A leucine on one of the target's helices offered a binder both a greasy side chain to lean on and a backbone to hydrogen-bond with. Around it lay more helical surface, mixing nonpolar and charged residues, and a short stretch of loop. The target was a DsrE family protein from Ferroglobus, and the binder was a nanobody. Every structure and binding effect described here was computed, not measured.

The target sequence: MKNVSVIFHSGSYDRVHHGLSIALSALLMGGKAKLYFTHASLKYVKKGVKPSEKIVVEGDEYYAERYVSSVEEGHVEKLEEMIRYCKEVGAEIYACPASMAMLNISRDELIDEVDEVIGLSDFINRSKDFDLIFI

The starting nanobody: QVQLQESGGGLVQAGGSLRLSCAASRSILIFEFLNWYRQPPGMQRELVATITRDGSTNYADSVKGRFTISRDRARNTVYLQMNSLKPEDTGVYYCNANGFIKGIEYELNYWGQGTQVTVSS

Co-folded model of the target and the binder:
């Protein structure tokens, strides 16, 4: 795995978790990862209630129930820990200002792991020669 | 990839002290276990001390009360404070970091190159 850039759009816990899993895997195999939080995914980089304390999963009811149980039973790393691991292993983490404005989120409400607030074109430009993943 | 580099070894008189350092190229907090091993001359490598992610420590009986493992998250460094050193503490000391990340099923297992500790009578 070389270098990945992940654009997060989804507000579904399981989708964002999996995007973080992809990024962390790339980092652990010696690659680089850039993470860009937009739209509904911004809630996962806000200060306040930890994502694992209010798990929202899109999909059929059975799947959602099984997923939540799996997280609560400790079978999978918590999303907030995945963000921390990514950051600790060298991920660059960015947030979209247009999405922040839409959701009335200020810079000081973002978790410390967020490095910069940058526009999409800037993120795309920084992602030259990266594999771009939309989630 | 995480790389580990030990330092702080050397020649010391019995009863003396040394502090070993293990610098990691990336964050050490993703590991479930951070360990020091040693290999005495002509012998197999043996576990000396462990610190877990939650900060719990464990020691080989031969070093309890004399050695202390610790870590500095900001510097990505693991330490082994060795006091009251004895000739039988002589050997190559290795840093090891390992663990398993659930959900991506990724096995972590990294070793340093080792640092020589020699305790003279």
């Amino acid at each position: 795995m070389k270098n990945v850039s992940v654009i997060f759009h989804s507000g579904s816990y399981d989708r964002v978790h999996h995007g973080l899993s992809i990024a962390l895997s790339a980092l652990l195999m010696g690659g680089k990862a850039k993470l860009y939080f937009t739209h509904a995914s911004l809630k996962y980089v806000k200060k306040g209630v930890k994502p694992s304390e209010k798990i929202v999963v899109e999909g059929d009811e059975y799947y959602a129930e099984r997923y939540v149980s799996s997280v609560e039973e400790g079978h999978v790393e918590k999303l907030e820990e995945m963000i921390r691991y990514c950051k600790e292993v060298g991920a660059e983490i960015y947030a979209c200002p247009a999405s922040m404005a839409m959701l009335n989120i200020s810079r000081d409400e973002l978790i410390d792991e967020v490095d910069e607030v940058i526009g999409l074109s800037d993120f795309i430009n920084r992602s030259k020669d990266f594999d771009l993943i939309f989630i | 990839q995480v790389q580990l580099q030990e330092s702080g070894g050397g020649l010391v008189q019995a009863g003396g002290s040394l502090r070993l350092s293990c610098a990691a190229s990336r964050s050490i907090l993703i590991f479930e276990f951070l360990n020091w091993y040693r290999q005495p001359p002509g012998m197999q490598r043996e576990l000396v001390a462990t610190i877990t992610r939650d900060g719990s420590t464990n020691y080989a009986d031969s070093v309890k009360g004399r050695f202390t493992i610790s870590r500095d998250r900001a510097r990505n460094t693991v330490y082994l404070q060795m006091n009251s050193l004895k000739p039988e503490d002589t050997g190559v000391y290795y840093c090891n970091a390992n663990g398993f990340i659930k959900g991506i099923e990724y096995e972590l297992n990294y070793w340093g190159q080792g640092t020589q500790v020699t305790v003279s009578s």

Numbering runs sequentially along each chain, with no antibody scheme. At the start, the nanobody's CDR1 loop lay against the target's E88 and V89, and R53 in CDR2 hydrogen-bonded to the target's Y85. CDR3 covered that leucine, L28, and its helical neighbours, and reached the target loop from G74 to V76.

The first candidate, Y106→F in CDR3, probably left the nanobody binding about as tightly, according to the prediction. Removing the hydroxyl cost a hydrogen bond to the backbone of the target's L28, but the ring still rested on L28 and M29, suggesting that the bond added little. The starting design remained the running best.

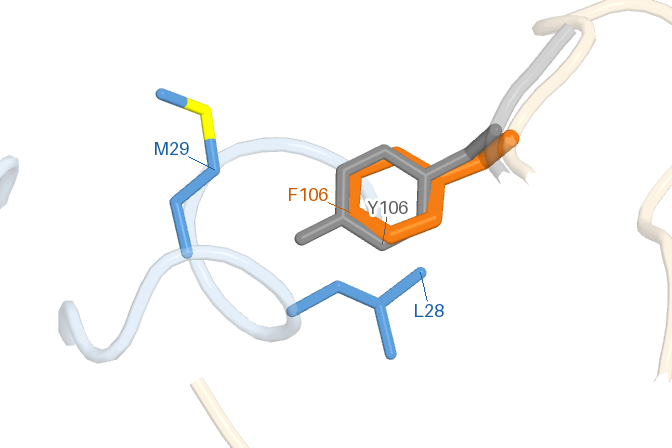
Y106→F beside the target's L28 and M29, with the old side chain in gray, the new one in orange and target residues in blue. Here and below, any dashes link polar atoms that lie close in one sampled model; some don't hold up in repeat predictions, and the text doesn't count them.

K102→R, also in CDR3, was predicted to be a wash. Lysine had hydrogen-bonded to the backbone of the target's G74 and lain against H75 and V76. Arginine kept the length and positive charge, which may have sufficed, though its placement was uncertain. Lysine stayed.

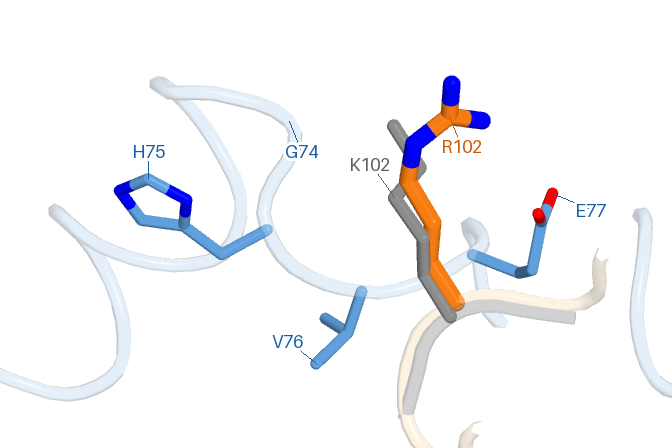
K102→R with the target's G74, H75, V76 and E77.

For predicted binding, Y106→R was detrimental, and it was dropped. Arginine could not be placed reliably where tyrosine had covered the target's L28 and M29. Since phenylalanine had been tolerated, this nonpolar patch seemed to prefer a ring to a flexible, charged chain.

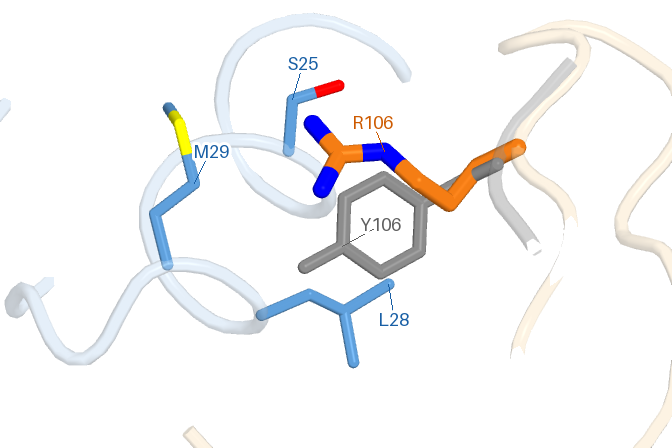
Y106→R with the target's S25, L28 and M29.

The computed verdict on L29→S in CDR1 was affinity-neutral. Leucine had leaned on the target's E88, which serine only grazed. The binder's S27 lost its hydrogen bond to E88, while its Q1 gained a backbone-to-backbone bond with the target's L28. Those changes may have cancelled, and the running best stood.

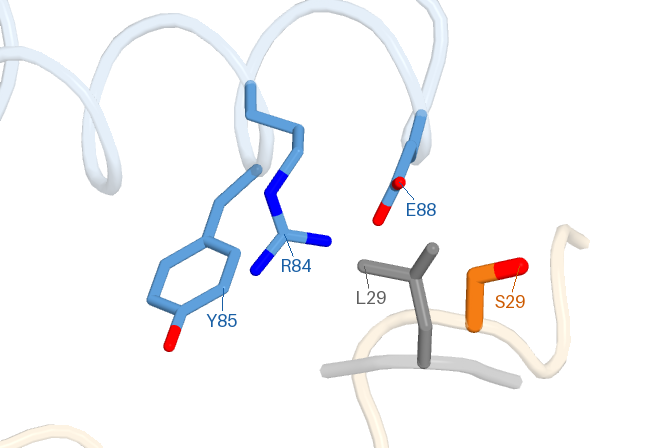
L29→S with the target's R84, Y85 and E88.

K102→I probably loosened the modelled binding and was set aside. Lysine's contacts with the target's G74, H75 and V76 gave way to an unresolved position. A short, branched hydrocarbon has no polar tip to offer that loop, which could explain why it fared worse than arginine.

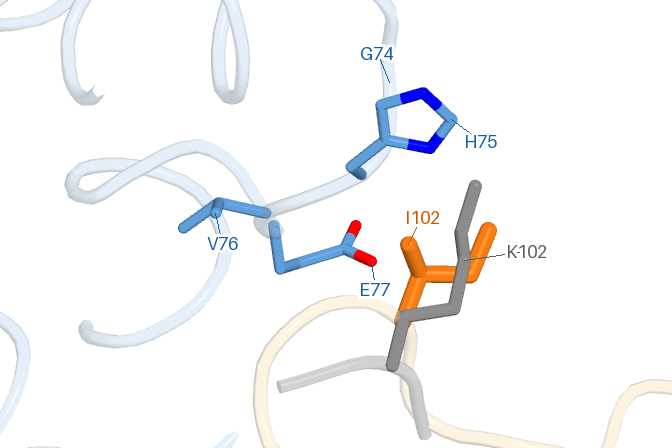
K102→I with the target's G74, H75, V76 and E77.

I101→F in CDR3 was a predicted improvement. Isoleucine had touched only the target's L24, whereas phenylalanine also reached L28, E77 and Y85, and the binder's R53 now settled against Y85 too. The broad ring apparently filled space that isoleucine had left open. This candidate became the running best.

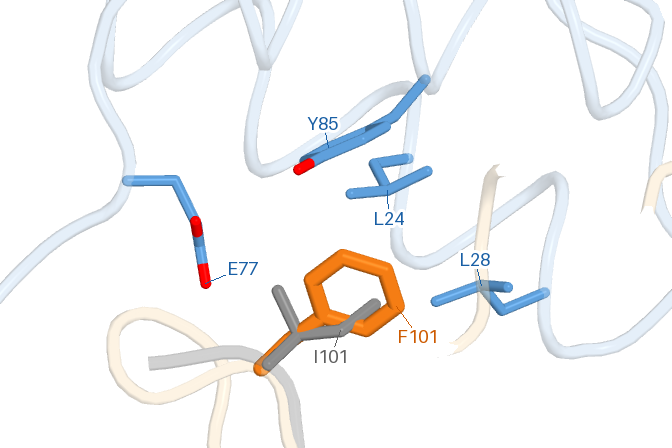
I101→F with the target's L24, L28, E77 and Y85.

On this new background, K102→R was neutral for predicted binding. Like lysine, arginine hydrogen-bonded to the backbone of the target's G74 and touched H75, and it added a salt bridge with E77. That brought no clear gain, perhaps because pairing charges means giving up favorable contact with water. Lysine was retained.

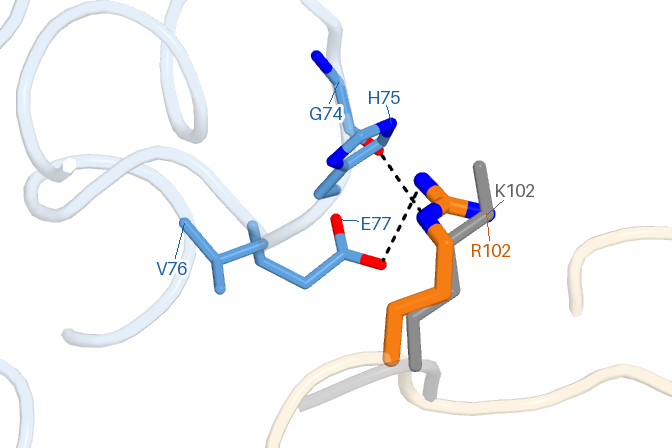
K102→R with the target's G74, H75, V76 and E77.

The prediction marked K102→N as strongly affinity-reducing, and it was discarded. Asparagine had no dependable placement to compare with lysine's hold on the target's G74 and H75. Together with the isoleucine result, this suggested that the position needed length, positive charge or both, and that polarity alone was insufficient.

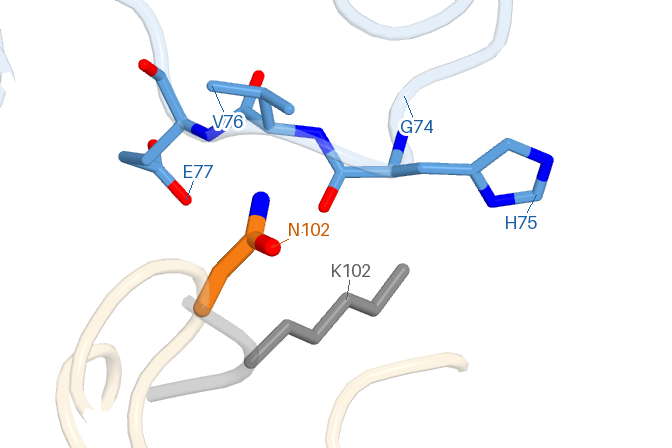
K102→N with the target's G74, H75, V76 and E77.

Back in CDR1, L29→N probably tightened the modelled binding. Asparagine lay against the target's E88 as leucine had, while over in CDR3 the backbones of K102 and G103 gained hydrogen bonds to the target's E77. An amide may suit a glutamate neighbour better than leucine does, and it reaches farther than serine, but the local contacts did not explain the distant gains. The substitution joined F101 in the running best.

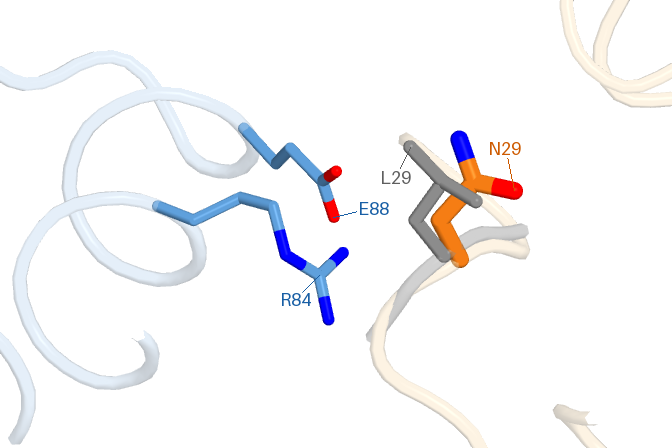
L29→N with the target's R84 and E88.

S27→D in CDR1 was a large predicted impairment and was not kept. Serine had sat against the target's E88, and aspartate's position was left in doubt. Repulsion between the negative charges could have contributed, as could the extra bulk.

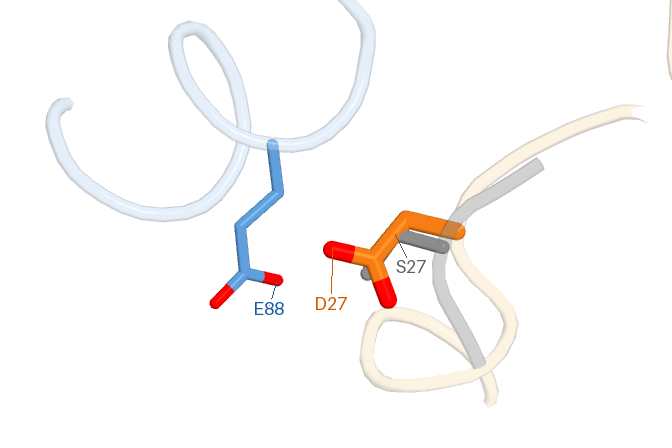
S27→D with the target's E88.

For computed binding, S27→V was severely detrimental, so serine stayed. Valine found no clear seat in place of serine's contact with the target's E88. Because valine is uncharged, its branching or its lack of a hydroxyl was a likelier problem than repulsion.

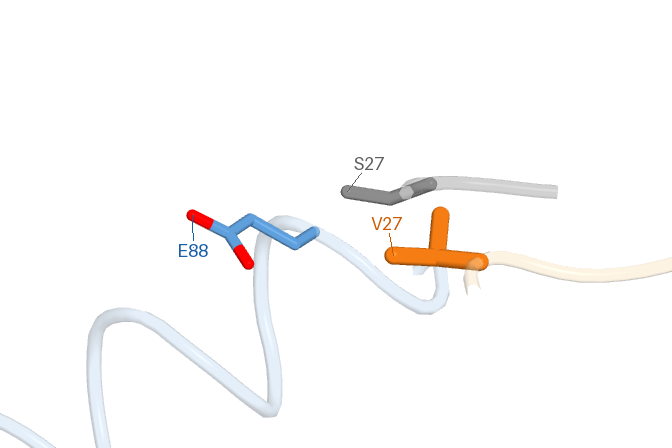
S27→V with the target's E88.

The call on I30→W in CDR1 was a steep drop in predicted affinity. Isoleucine had made a compact nonpolar contact with the target's V89, while tryptophan could not be located with any certainty. Its double ring may simply have been too large, and the running best kept isoleucine.

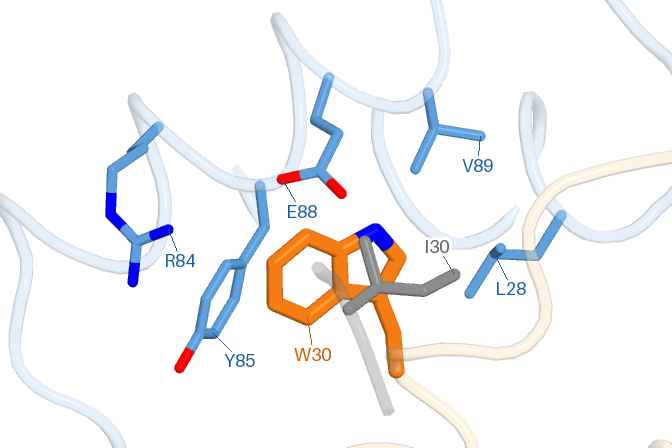
I30→W with the target's L28, R84, Y85, E88 and V89.

F101→Y was expected to leave the nanobody binding far less tightly. The ring still met the target's L24, L28 and Y85 but no longer E77. The binder's K102 lost its contact with the target's H75 and its backbone bond to E77. In CDR1, S27 slipped off the target's E88, although I30 picked up L28. Making room for the hydroxyl seemed to have disturbed both loops, and phenylalanine stayed.

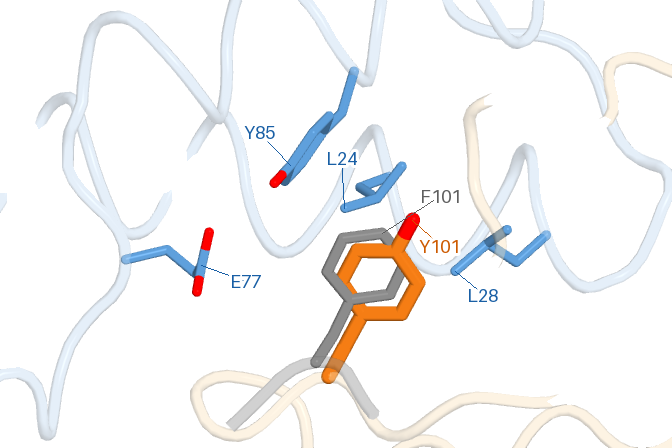
F101→Y with the target's L24, L28, E77 and Y85.

F101→S was a major computed impairment and went no further. Phenylalanine had spanned the target's L24, L28, E77 and Y85, whereas serine had no trustworthy placement. It was presumably too small and polar to cover that largely greasy surface.

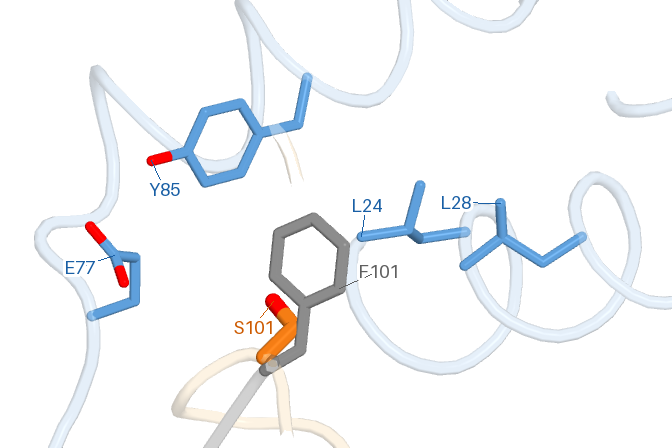
F101→S with the target's L24, L28, E77 and Y85.

For predicted binding, S27→N was highly detrimental and was rejected. Serine's contact with the target's E88 again gave way to an uncertain arrangement. Acidic, nonpolar and neutral polar replacements had now all fared badly, and all were larger than serine, so limited room was the simplest inference.

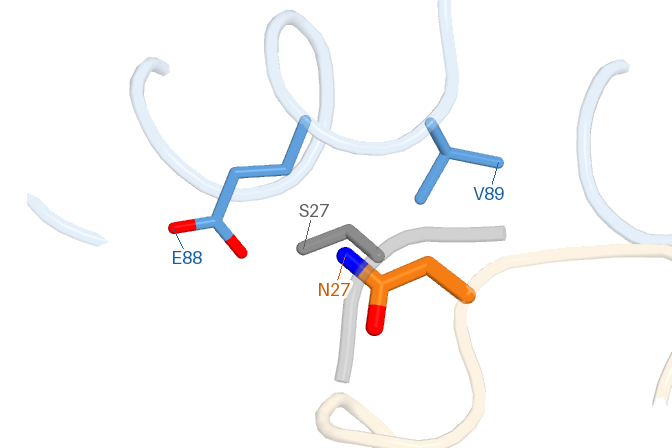
S27→N with the target's E88 and V89.

The computed verdict on G103→A in CDR3 was affinity-enhancing. Alanine preserved glycine's backbone hydrogen bond to the target's E77 and added contact with V76 and M82. Nearby, the binder's K102 took over from F101 in resting against E77. The methyl group plausibly filled a small nonpolar hollow and may also have steadied the loop. This candidate became the running best.

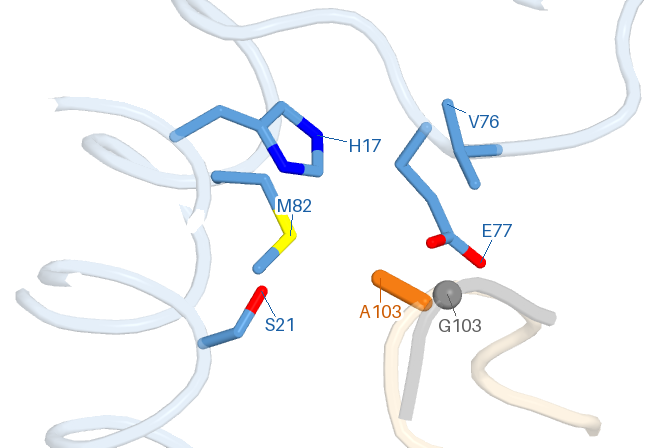
G103→A with the target's H17, S21, V76, E77 and M82.

Next door, I104→F probably weakened the modelled binding. Phenylalanine kept isoleucine's contacts with the target's S21 and L24 and extended to S25 and L28. However, the binder's A103 lost the target's M82, and contact with the target's E77 passed from K102 back to F101. The ring may have gained its wider reach by displacing its neighbours, and it was not adopted.

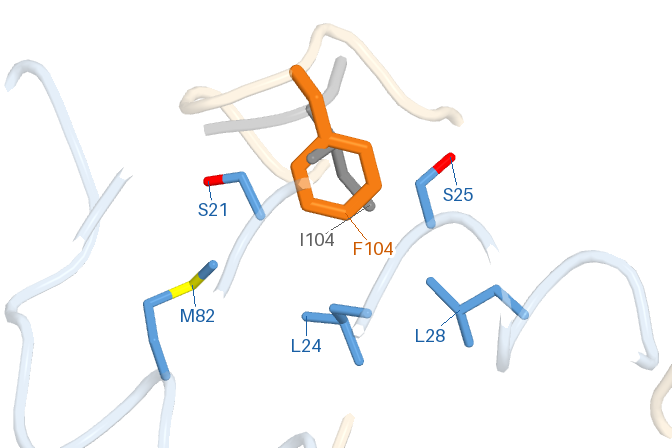
I104→F with the target's S21, L24, S25, L28 and M82.

The best design overall carried L29→N, I101→F and G103→A. Its predicted binding was far better than that of the starting nanobody, with moderate confidence in the modelled interface.

The final sequence: QVQLQESGGGLVQAGGSLRLSCAASRSINIFEFLNWYRQPPGMQRELVATITRDGSTNYADSVKGRFTISRDRARNTVYLQMNSLKPEDTGVYYCNANGFFKAIEYELNYWGQGTQVTVSS

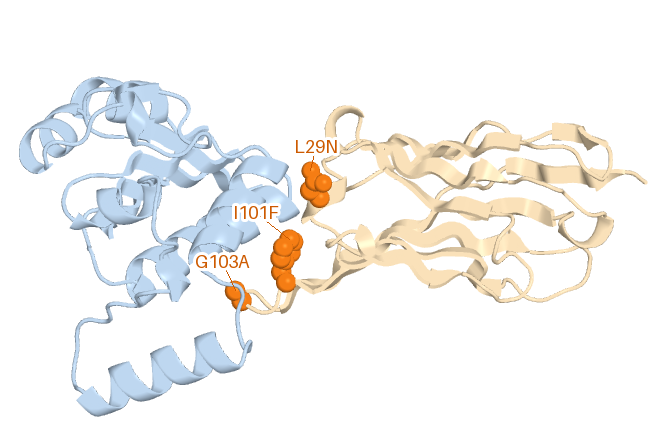
The whole final complex, with the target in pale blue, the binder in pale orange and the side chains from L29→N, I101→F and G103→A as orange spheres.

Against this target, the predictions favored a closely fitted CDR3. That meant phenylalanine at binder position 101, across the target's L24, L28 and Y85, and a long, positive side chain at 102, beside the target's G74 and H75. Alanine at 103 suited the target's V76 and M82, with the backbones of 102 and 103 bonding to E77. Isoleucine was preferred at 104, over the target's S21 and L24, and either tyrosine or phenylalanine served at 106, over L28 and M29.

In CDR1, the predictions favored compact residues: serine at 27 and asparagine at 29, both hydrogen-bonded to the target's E88 in the final model, and isoleucine at 30 against E88 and V89. The binder's R26 and R53 also made hydrogen bonds but were never varied. The changes to avoid were enlarging 27, 30 or 104, shrinking 101 or adding a hydroxyl to its ring, putting a shorter, uncharged residue at 102, and trading the ring at 106 for arginine.